How does a small helical protein grip a surface where an aromatic ring sits among charged side chains and backbone groups that are already well served by water? That is the problem posed by this site on RecU, a Holliday junction resolvase from Bacillales. All structures and binding effects described here are computed, and none has been measured.

The target: MGTLTHNYLTTILCVRGLEGTVRHSNFKNRSYANRGMYLERILEMANTKYRNAGIADIQKLPTPVKIMKVTGSKVEGVRTKGHLVDYLGIYKGVSLIFDAKETKDTRFPLQNIENHQYNLLKSWSEKGAVAFLIVYFAKYDKYFYLPFASLKWAFERAEKGGRKSIAYEEFESCGQEIKSKDGYTLHYLEAI

The starting minibinder, our first baseline: SEAREILERMEELMKRLKSSELRERLRKLMKNFLRTDATDPSDYKHFAEVVQDIKRKGEREERQ

Modelled complex:
């Protein structure tokens, strides 16, 4: 076994070499504060098309709130900590469970995954569900599928004193870039 | 060694893959593996699992 080299991995601060056209995505000029709203919209459109085509049924779970007051059509409440993830679905007889996340850095911090989210993804994966993340890297304007197995590996690495984040290049290799394709705003089921 | 074994599996798979996207993904995986300087069984297991996933997807694409 020879000495392994790091020279091939030095290009971490990759930016798009050519101006990416935002006319197809319409997200280039969004503020980072609004990125989650656009990813949610992209997934809503894709999920609606999957459902209408009879391919899969994927639903976004609502934000859990404790209702404190109802006045006519108005509802006042406080946010509560949920025991669920963002999305549940079924595809080819298999349960899907996943979260949608964004980062504006070159790495995805593991702290962006709450413990209850991690534990639920793990529990469902152990029971045969396809568990994963969809992650938008705003700096690169790219979307990735990351299987739970890779997230688990990253958490275990961190527990052993390693990095507490997943690099963009680790998403490129251990995950899969997902794109707008076949009329879907984001054809993420192709990565499964 | 396990590291050598995994690299050999990656190189063998590279020869058989037809999809340019999967070949590029495998190339990036090889770079990440070399950078990791893996010494832990969990690392070897993880990289082997990703290699198998790439292989499975390549076989799926050839059937379609």
């Amino acid at each position: 076994m020879g000495t392994l080299t790091h020279n091939y991995l030095t290009t971490i601060l990759c930016v798009r070499g050519l101006e990416g056209t935002v006319r197809h995505s319409n997200f280039k000029n969004r503020s980072y504060a609004n990125r989650g709203m656009y990813l949610e919209r992209i997934l809503e459109m894709a999920n609606t098309k999957y459902r209408n085509a009879g391919i899969a049924d994927i639903q976004k779970l609502p934000t859990p709130v404790k209702i404190m007051k109802v006045t006519g059509s108005k509802v006042e409440g406080v946010r509560t900590k949920g025991h669920l993830v963002d999305y549940l679905g079924i595809y080819k007889g298999v349960s899907l469970i996943f979260d949608a996340k964004e980062t504006k850095d070159t790495r995805f911090p593991l702290q962006n995954i709450e413990n209850h989210q991690y534990n639920l993804l793990k529990s469902w994966s152990e029971k045969g569900a396809v568990a994963f993340l969809i992650v938008y890297f705003a700096k690169y304007d790219k979307y990735f599928y990351l299987p739970f197995a890779s997230l688990k590996w990253a958490f275990e690495r961190a527990e052993k004193g390693g990095r507490k984040s997943i690099a963009y290049e680790e998403f490129e290799s251990c995950g899969q870039e997902i794109k707008s394709k076949d009329g879907y705003t984001l054809h993420y089921l192709e990565a499964i | 060694s396990e590291a050598r074994e995994i690299l050999e599996r990656m190189e063998e798979l590279m020869k058989r893959l037809k999809s340019s996207e999967l070949r590029e993904r495998l190339r990036k995986l090889m770079k990440n593996f070399l950078r990791t300087d893996a010494t832990d069984p969990s690392d070897y297991k993880h990289f082997a699992e990703v290699v198998q996933d790439i292989k499975r997807k390549g076989e799926r694409e050839e059937r379609q």

Every swap is in the 64-residue binder, so residues numbered above 64 always belong to the target.

What happens with Arg35Lys, in the binder's second helix, where the arginine only grazes target Glu169?

Prediction: The calculation has no real preference, and the baseline stays. Lysine makes no lasting contact, but there was probably little to lose.

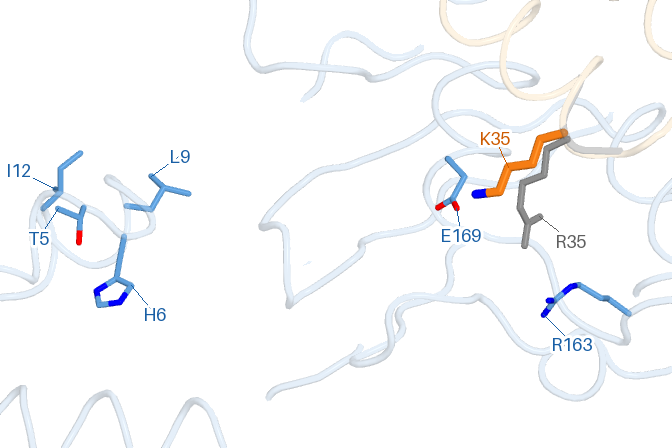
Arg35Lys near target Glu169 and Arg163, with the old side chain gray, the new one orange and target residues blue. Each close-up shows one of several predicted models, with close polar atoms joined by dashes; the text counts only contacts that most of the models share.

What about Ser1Met with Asp43Thr? Ser1 has no stable contact, while Asp43, in the third helix, hydrogen-bonds to target Trp153.

Prediction: The pair is disfavored. Met1 stays clear of the target and Thr43 merely brushes Trp153. Losing the carboxylate's hydrogen bond is the likelier cause, though neither swap is tested alone.

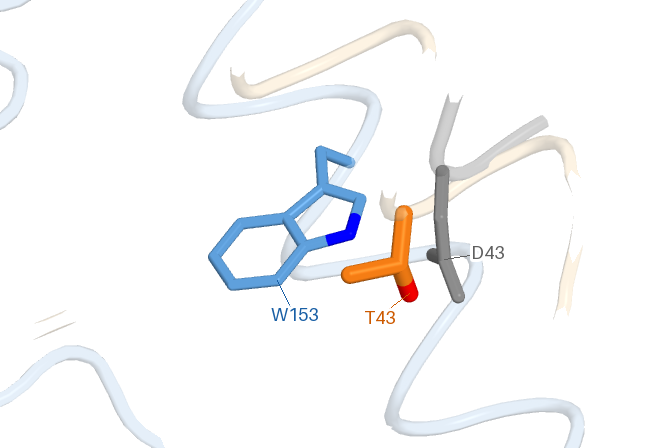
Asp43Thr beside target Trp153.

Phe47, also in the third helix, rests against the same tryptophan. How does Phe47Ile fare?

Prediction: The calculation strongly disfavors it. Isoleucine loses the contact, and a new hydrogen bond from binder His46 to target Ser150 does not compensate. A short, branched side chain apparently cannot replace the reach and flat face of a ring.

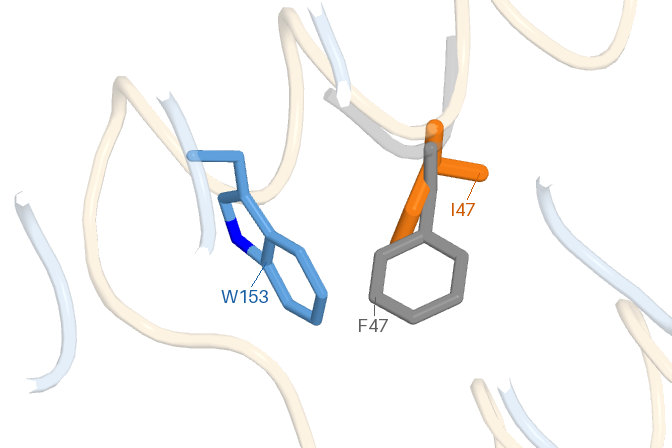
Phe47Ile beside target Trp153.

In the second helix, Asn32 hydrogen-bonds to target Ser173 and the backbone of Glu169. What does Asn32Leu do?

Prediction: This candidate is favored and becomes the baseline. Leucine lies against Glu170, while binder Arg25 gains a hydrogen bond to the Cys174 backbone and His46 gains one to Ser150. The amide's bonds may not have repaid the cost of stripping away its water.

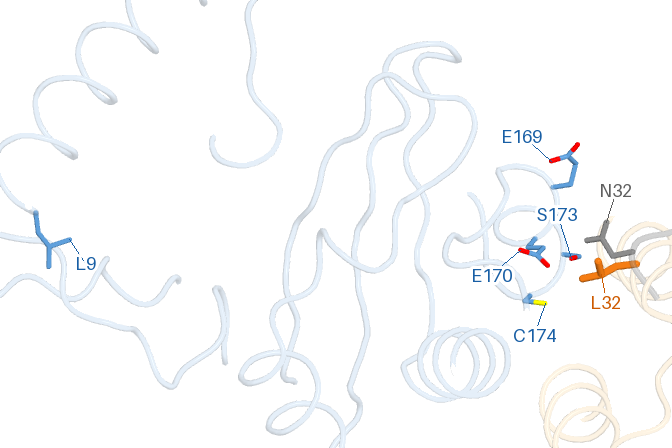
Asn32Leu with target Glu169, Glu170, Ser173 and Cys174.

What follows from Arg25Met plus Arg60Ile? Arg25, in the second helix, leans on Ser173 and bonds to the target backbone from Ser173 to Gly175. Arg60, in the third, bonds to the backbone of Glu190 and Ile192.

Prediction: The two together are heavily disfavored. Met25 only skims Gly175 and Ile60 loses touch, although Leu32 now reaches Ser173. Neither new side chain can donate hydrogen bonds, which probably explains the drop, but their shares cannot be separated.

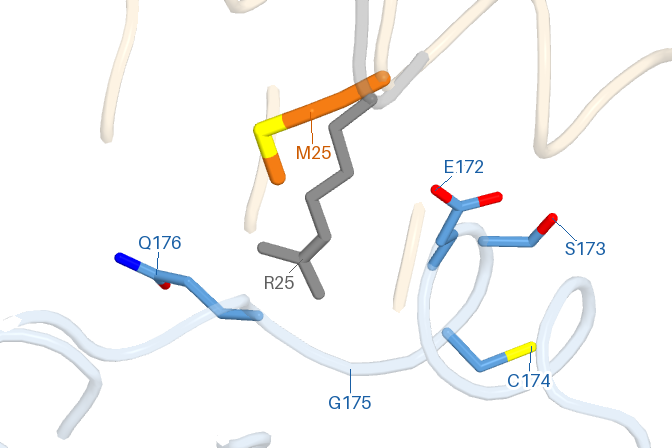
Arg25Met beside the target stretch from Glu172 to Gln176.

Asp40, in a binder loop, forms a salt bridge with target Lys160. What is the effect of Asp40Glu?

Prediction: It is neither favored nor disfavored, so Asp40 stays. The longer glutamate hardly meets Lys160, suggesting that this bridge adds little or that a nearby negative charge is enough.

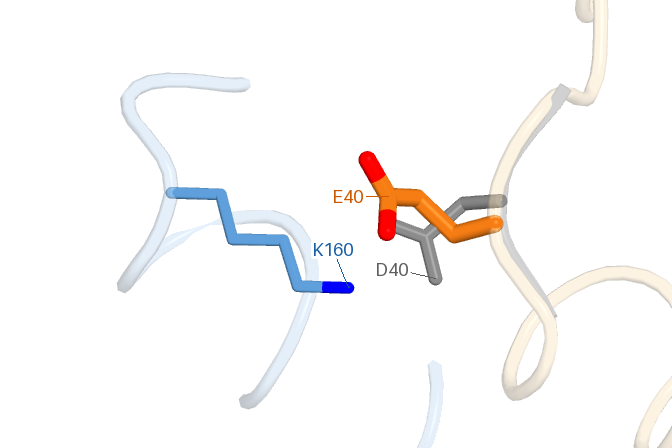
Asp40Glu beside target Lys160.

How about Ser42Trp with His46Asp, both in the third helix? Ser42 hydrogen-bonds to Lys160, and His46 nestles among Ser150, Trp153 and Cys174, bonding to the serine.

Prediction: The calculation disfavors this by a wide margin and cannot place the binder reliably. Added bulk at 42 or a carboxylate replacing the ring at 46 could be responsible, but there are no trustworthy contacts to decide.

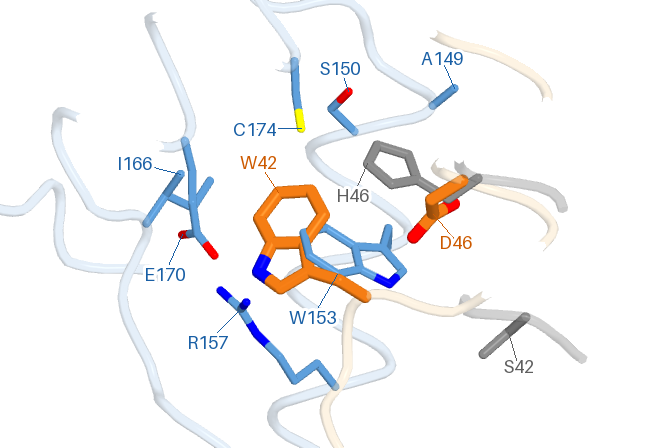
His46Asp and Ser42Trp, overlaid on the earlier design's pose, with target Ser150, Trp153 and Cys174.

Leu32 lies against the acidic Glu170. What comes of Leu32Lys?

Prediction: Lysine is strongly disfavored. It forms salt bridges with Glu169 and Glu170 and touches Ser173, but also approaches the positive Arg157. Binder Arg25 loses its contacts with Ser173 and Cys174. Repulsion and the cost of partly burying a charge may outweigh the bridges.

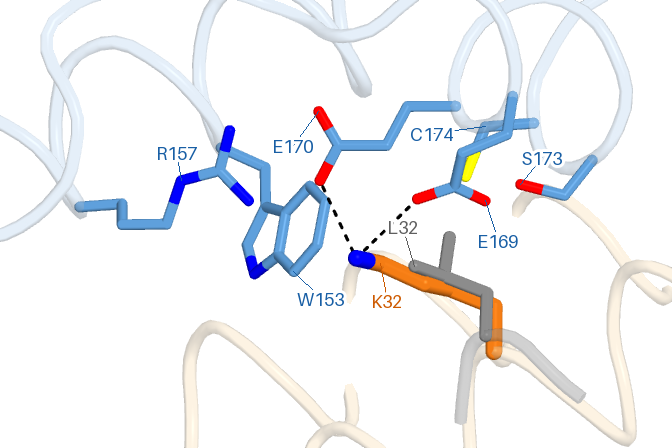
Leu32Lys among target Arg157, Glu169, Glu170 and Ser173.

And Arg25His with Lys57Leu? Arg25 holds the backbone around Cys174. Lys57, in the third helix, bonds to Gln176 and the backbone of Ala191, against which it also rests.

Prediction: This candidate is sharply disfavored, with no dependable binding pose. Histidine lacks arginine's reach and leucine lacks lysine's amine, so either swap might remove an anchor.

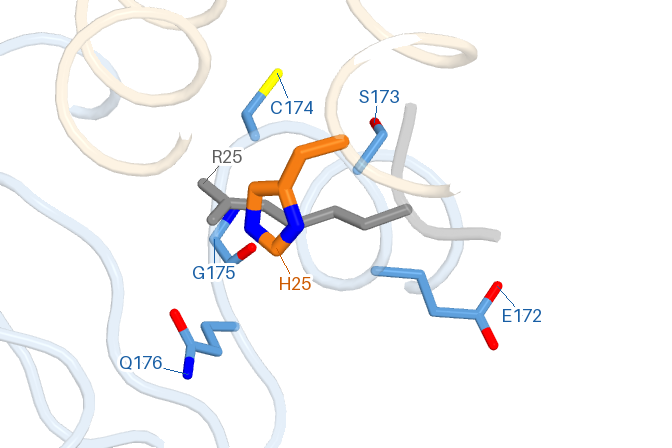
Arg25His, overlaid on the earlier design's pose, beside target Glu172 to Gln176.

What if the leucine against Glu170 gives way to something smaller, with Leu32Thr?

Prediction: The calculation rates them about level, and leucine stays. Threonine hydrogen-bonds to Ser173. Arg25 sheds the same contacts as it does with Lys32, so that loss alone is unlikely to explain lysine's result. Position 32 seems to suit modest, uncharged side chains with some nonpolar surface.

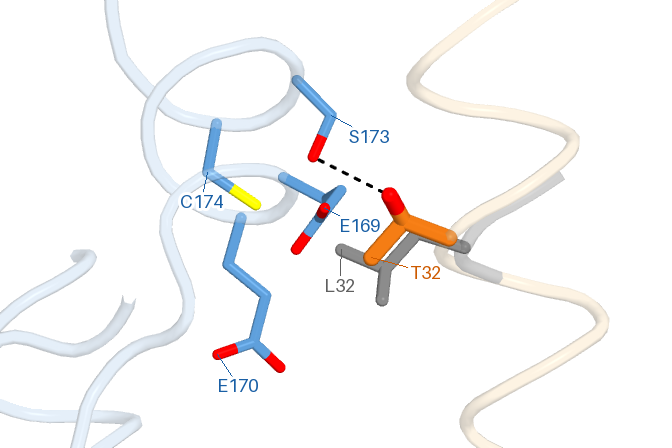
Leu32Thr with target Glu169, Glu170, Ser173 and Cys174.

Leu29, in the second helix, sits against Ser173, and Ser42 bonds to Lys160. How do Leu29Met and Ser42Asp fare together?

Prediction: They are strongly disfavored. Met29 keeps the Ser173 contact, while Asp42 gains a salt bridge to Lys160 but sits near the negative Glu156. That repulsion is a plausible cause, though methionine may contribute.

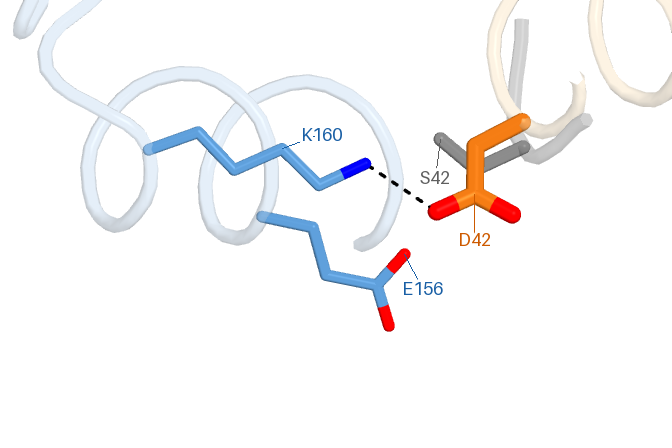
Ser42Asp with target Glu156 and Lys160.

What about Lys28Arg with Leu29Ile? Both old residues touch Ser173 from the second helix, and Lys28 also lies along Glu172 and forms a salt bridge with it.

Prediction: The calculation disfavors the combination. Arg28 trades the bridge for hydrogen bonds involving the backbone at Glu172 and Ser173, Ile29 still touches Ser173, and Arg25 lets go of Ser173 and Cys174. The missing bridge or isoleucine's poorer fit to a helix could matter.

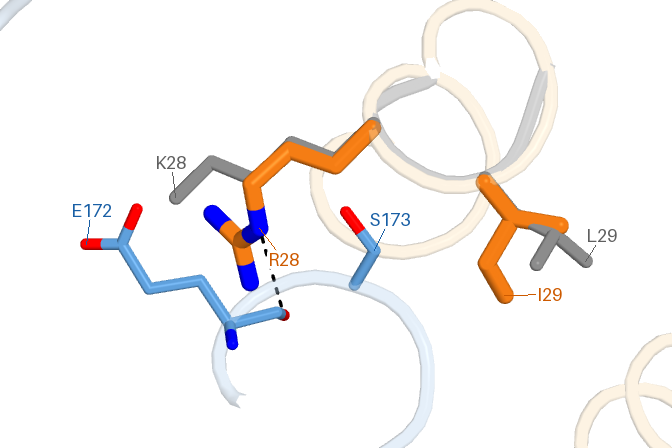
Lys28Arg and Leu29Ile beside target Glu172 and Ser173, with the old binder overlaid on the new pose.

Where does Leu32Tyr plus Ser42Gly lead, given that Leu32 contacts Glu170 and Ser42 bonds to Lys160?

Prediction: This pair is disfavored. Tyrosine spreads across Glu169, Glu170 and Ser173 and hydrogen-bonds to Glu170, while Arg25 again loses Ser173 and Cys174. Gly42 gives up the Lys160 bond and just grazes Trp153. The ring may be too bulky, or glycine may loosen the helix.

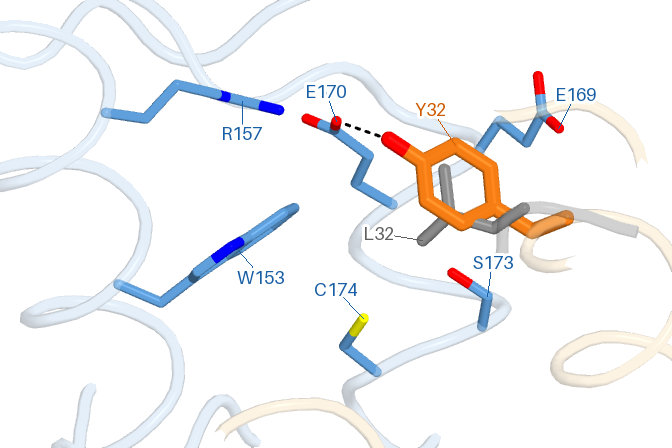
Leu32Tyr with target Glu169, Glu170 and Ser173.

What results from Leu29Arg and Asp40Trp, which replace the leucine on Ser173 and the aspartate paired with Lys160?

Prediction: The calculation heavily disfavors them, and the binder's position becomes uncertain. A charge in a packed spot or a large ring in the loop might be disruptive, but the cause remains unresolved.

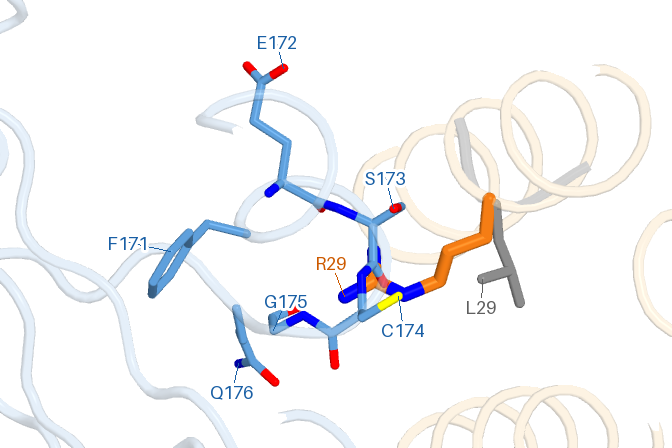
Leu29Arg, overlaid on the earlier design's pose, near target Phe171 to Gln176.

Leu7, in the first helix, and Leu34, in the second, make no sustained contact with the target. What do Leu7Arg and Leu34Asp do?

Prediction: Together they are favored and become the baseline. Neither new residue engages the target, so contacts do not explain the gain. The charges might influence the binder's own fold, and neither swap can be credited alone.

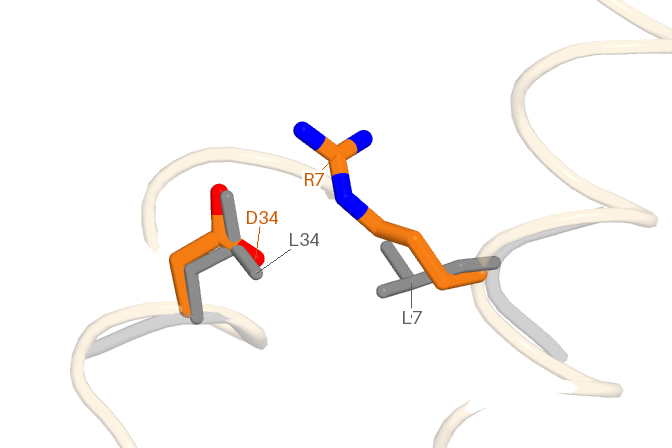
Leu7Arg and Leu34Asp, with no target residue close enough to be drawn.

The best design thus carries Leu7Arg, Asn32Leu and Leu34Asp. The calculation strongly favors it over the start and models its interface with confidence.

Its sequence: SEAREIRERMEELMKRLKSSELRERLRKLMKLFDRTDATDPSDYKHFAEVVQDIKRKGEREERQ

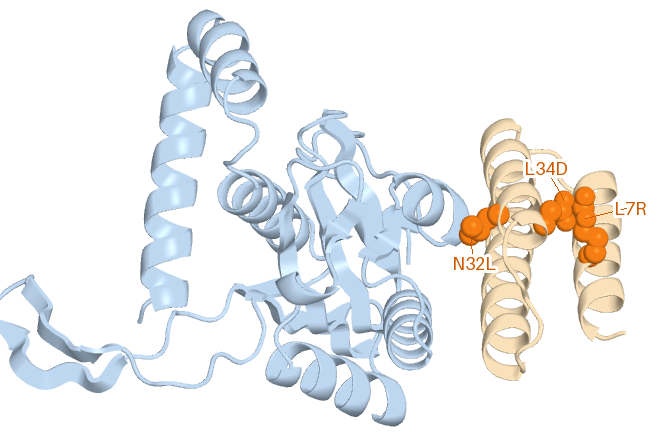
The final complex, with the target pale blue, the binder pale orange and the side chains that differ from the start as orange spheres.

So what does RecU want? The predictions favor an aromatic ring at binder position 47 against target Trp153, and leucine or threonine at 32, near Glu170 and Ser173. At 40, either acidic residue serves beside Lys160.

Evidence from paired swaps is less direct. It favors keeping long, positive hydrogen-bond donors at 25, 57 and 60 for the target's backbone, Lys28 for Glu172, Leu29 against Ser173, and a small polar Ser42 for Lys160. It also supports Asp43 and His46 around Trp153. Val50 rests on Cys174 but is untested. Away from the interface, the Arg7 and Asp34 pair is preferred to two leucines.

The predictions argue against trading the ring at 47 for a short branched chain, or stripping away the donors that reach the backbone. They also caution against adding a charge for one salt bridge when a like charge waits next door, as target Arg157 does near position 32 and Glu156 near position 42.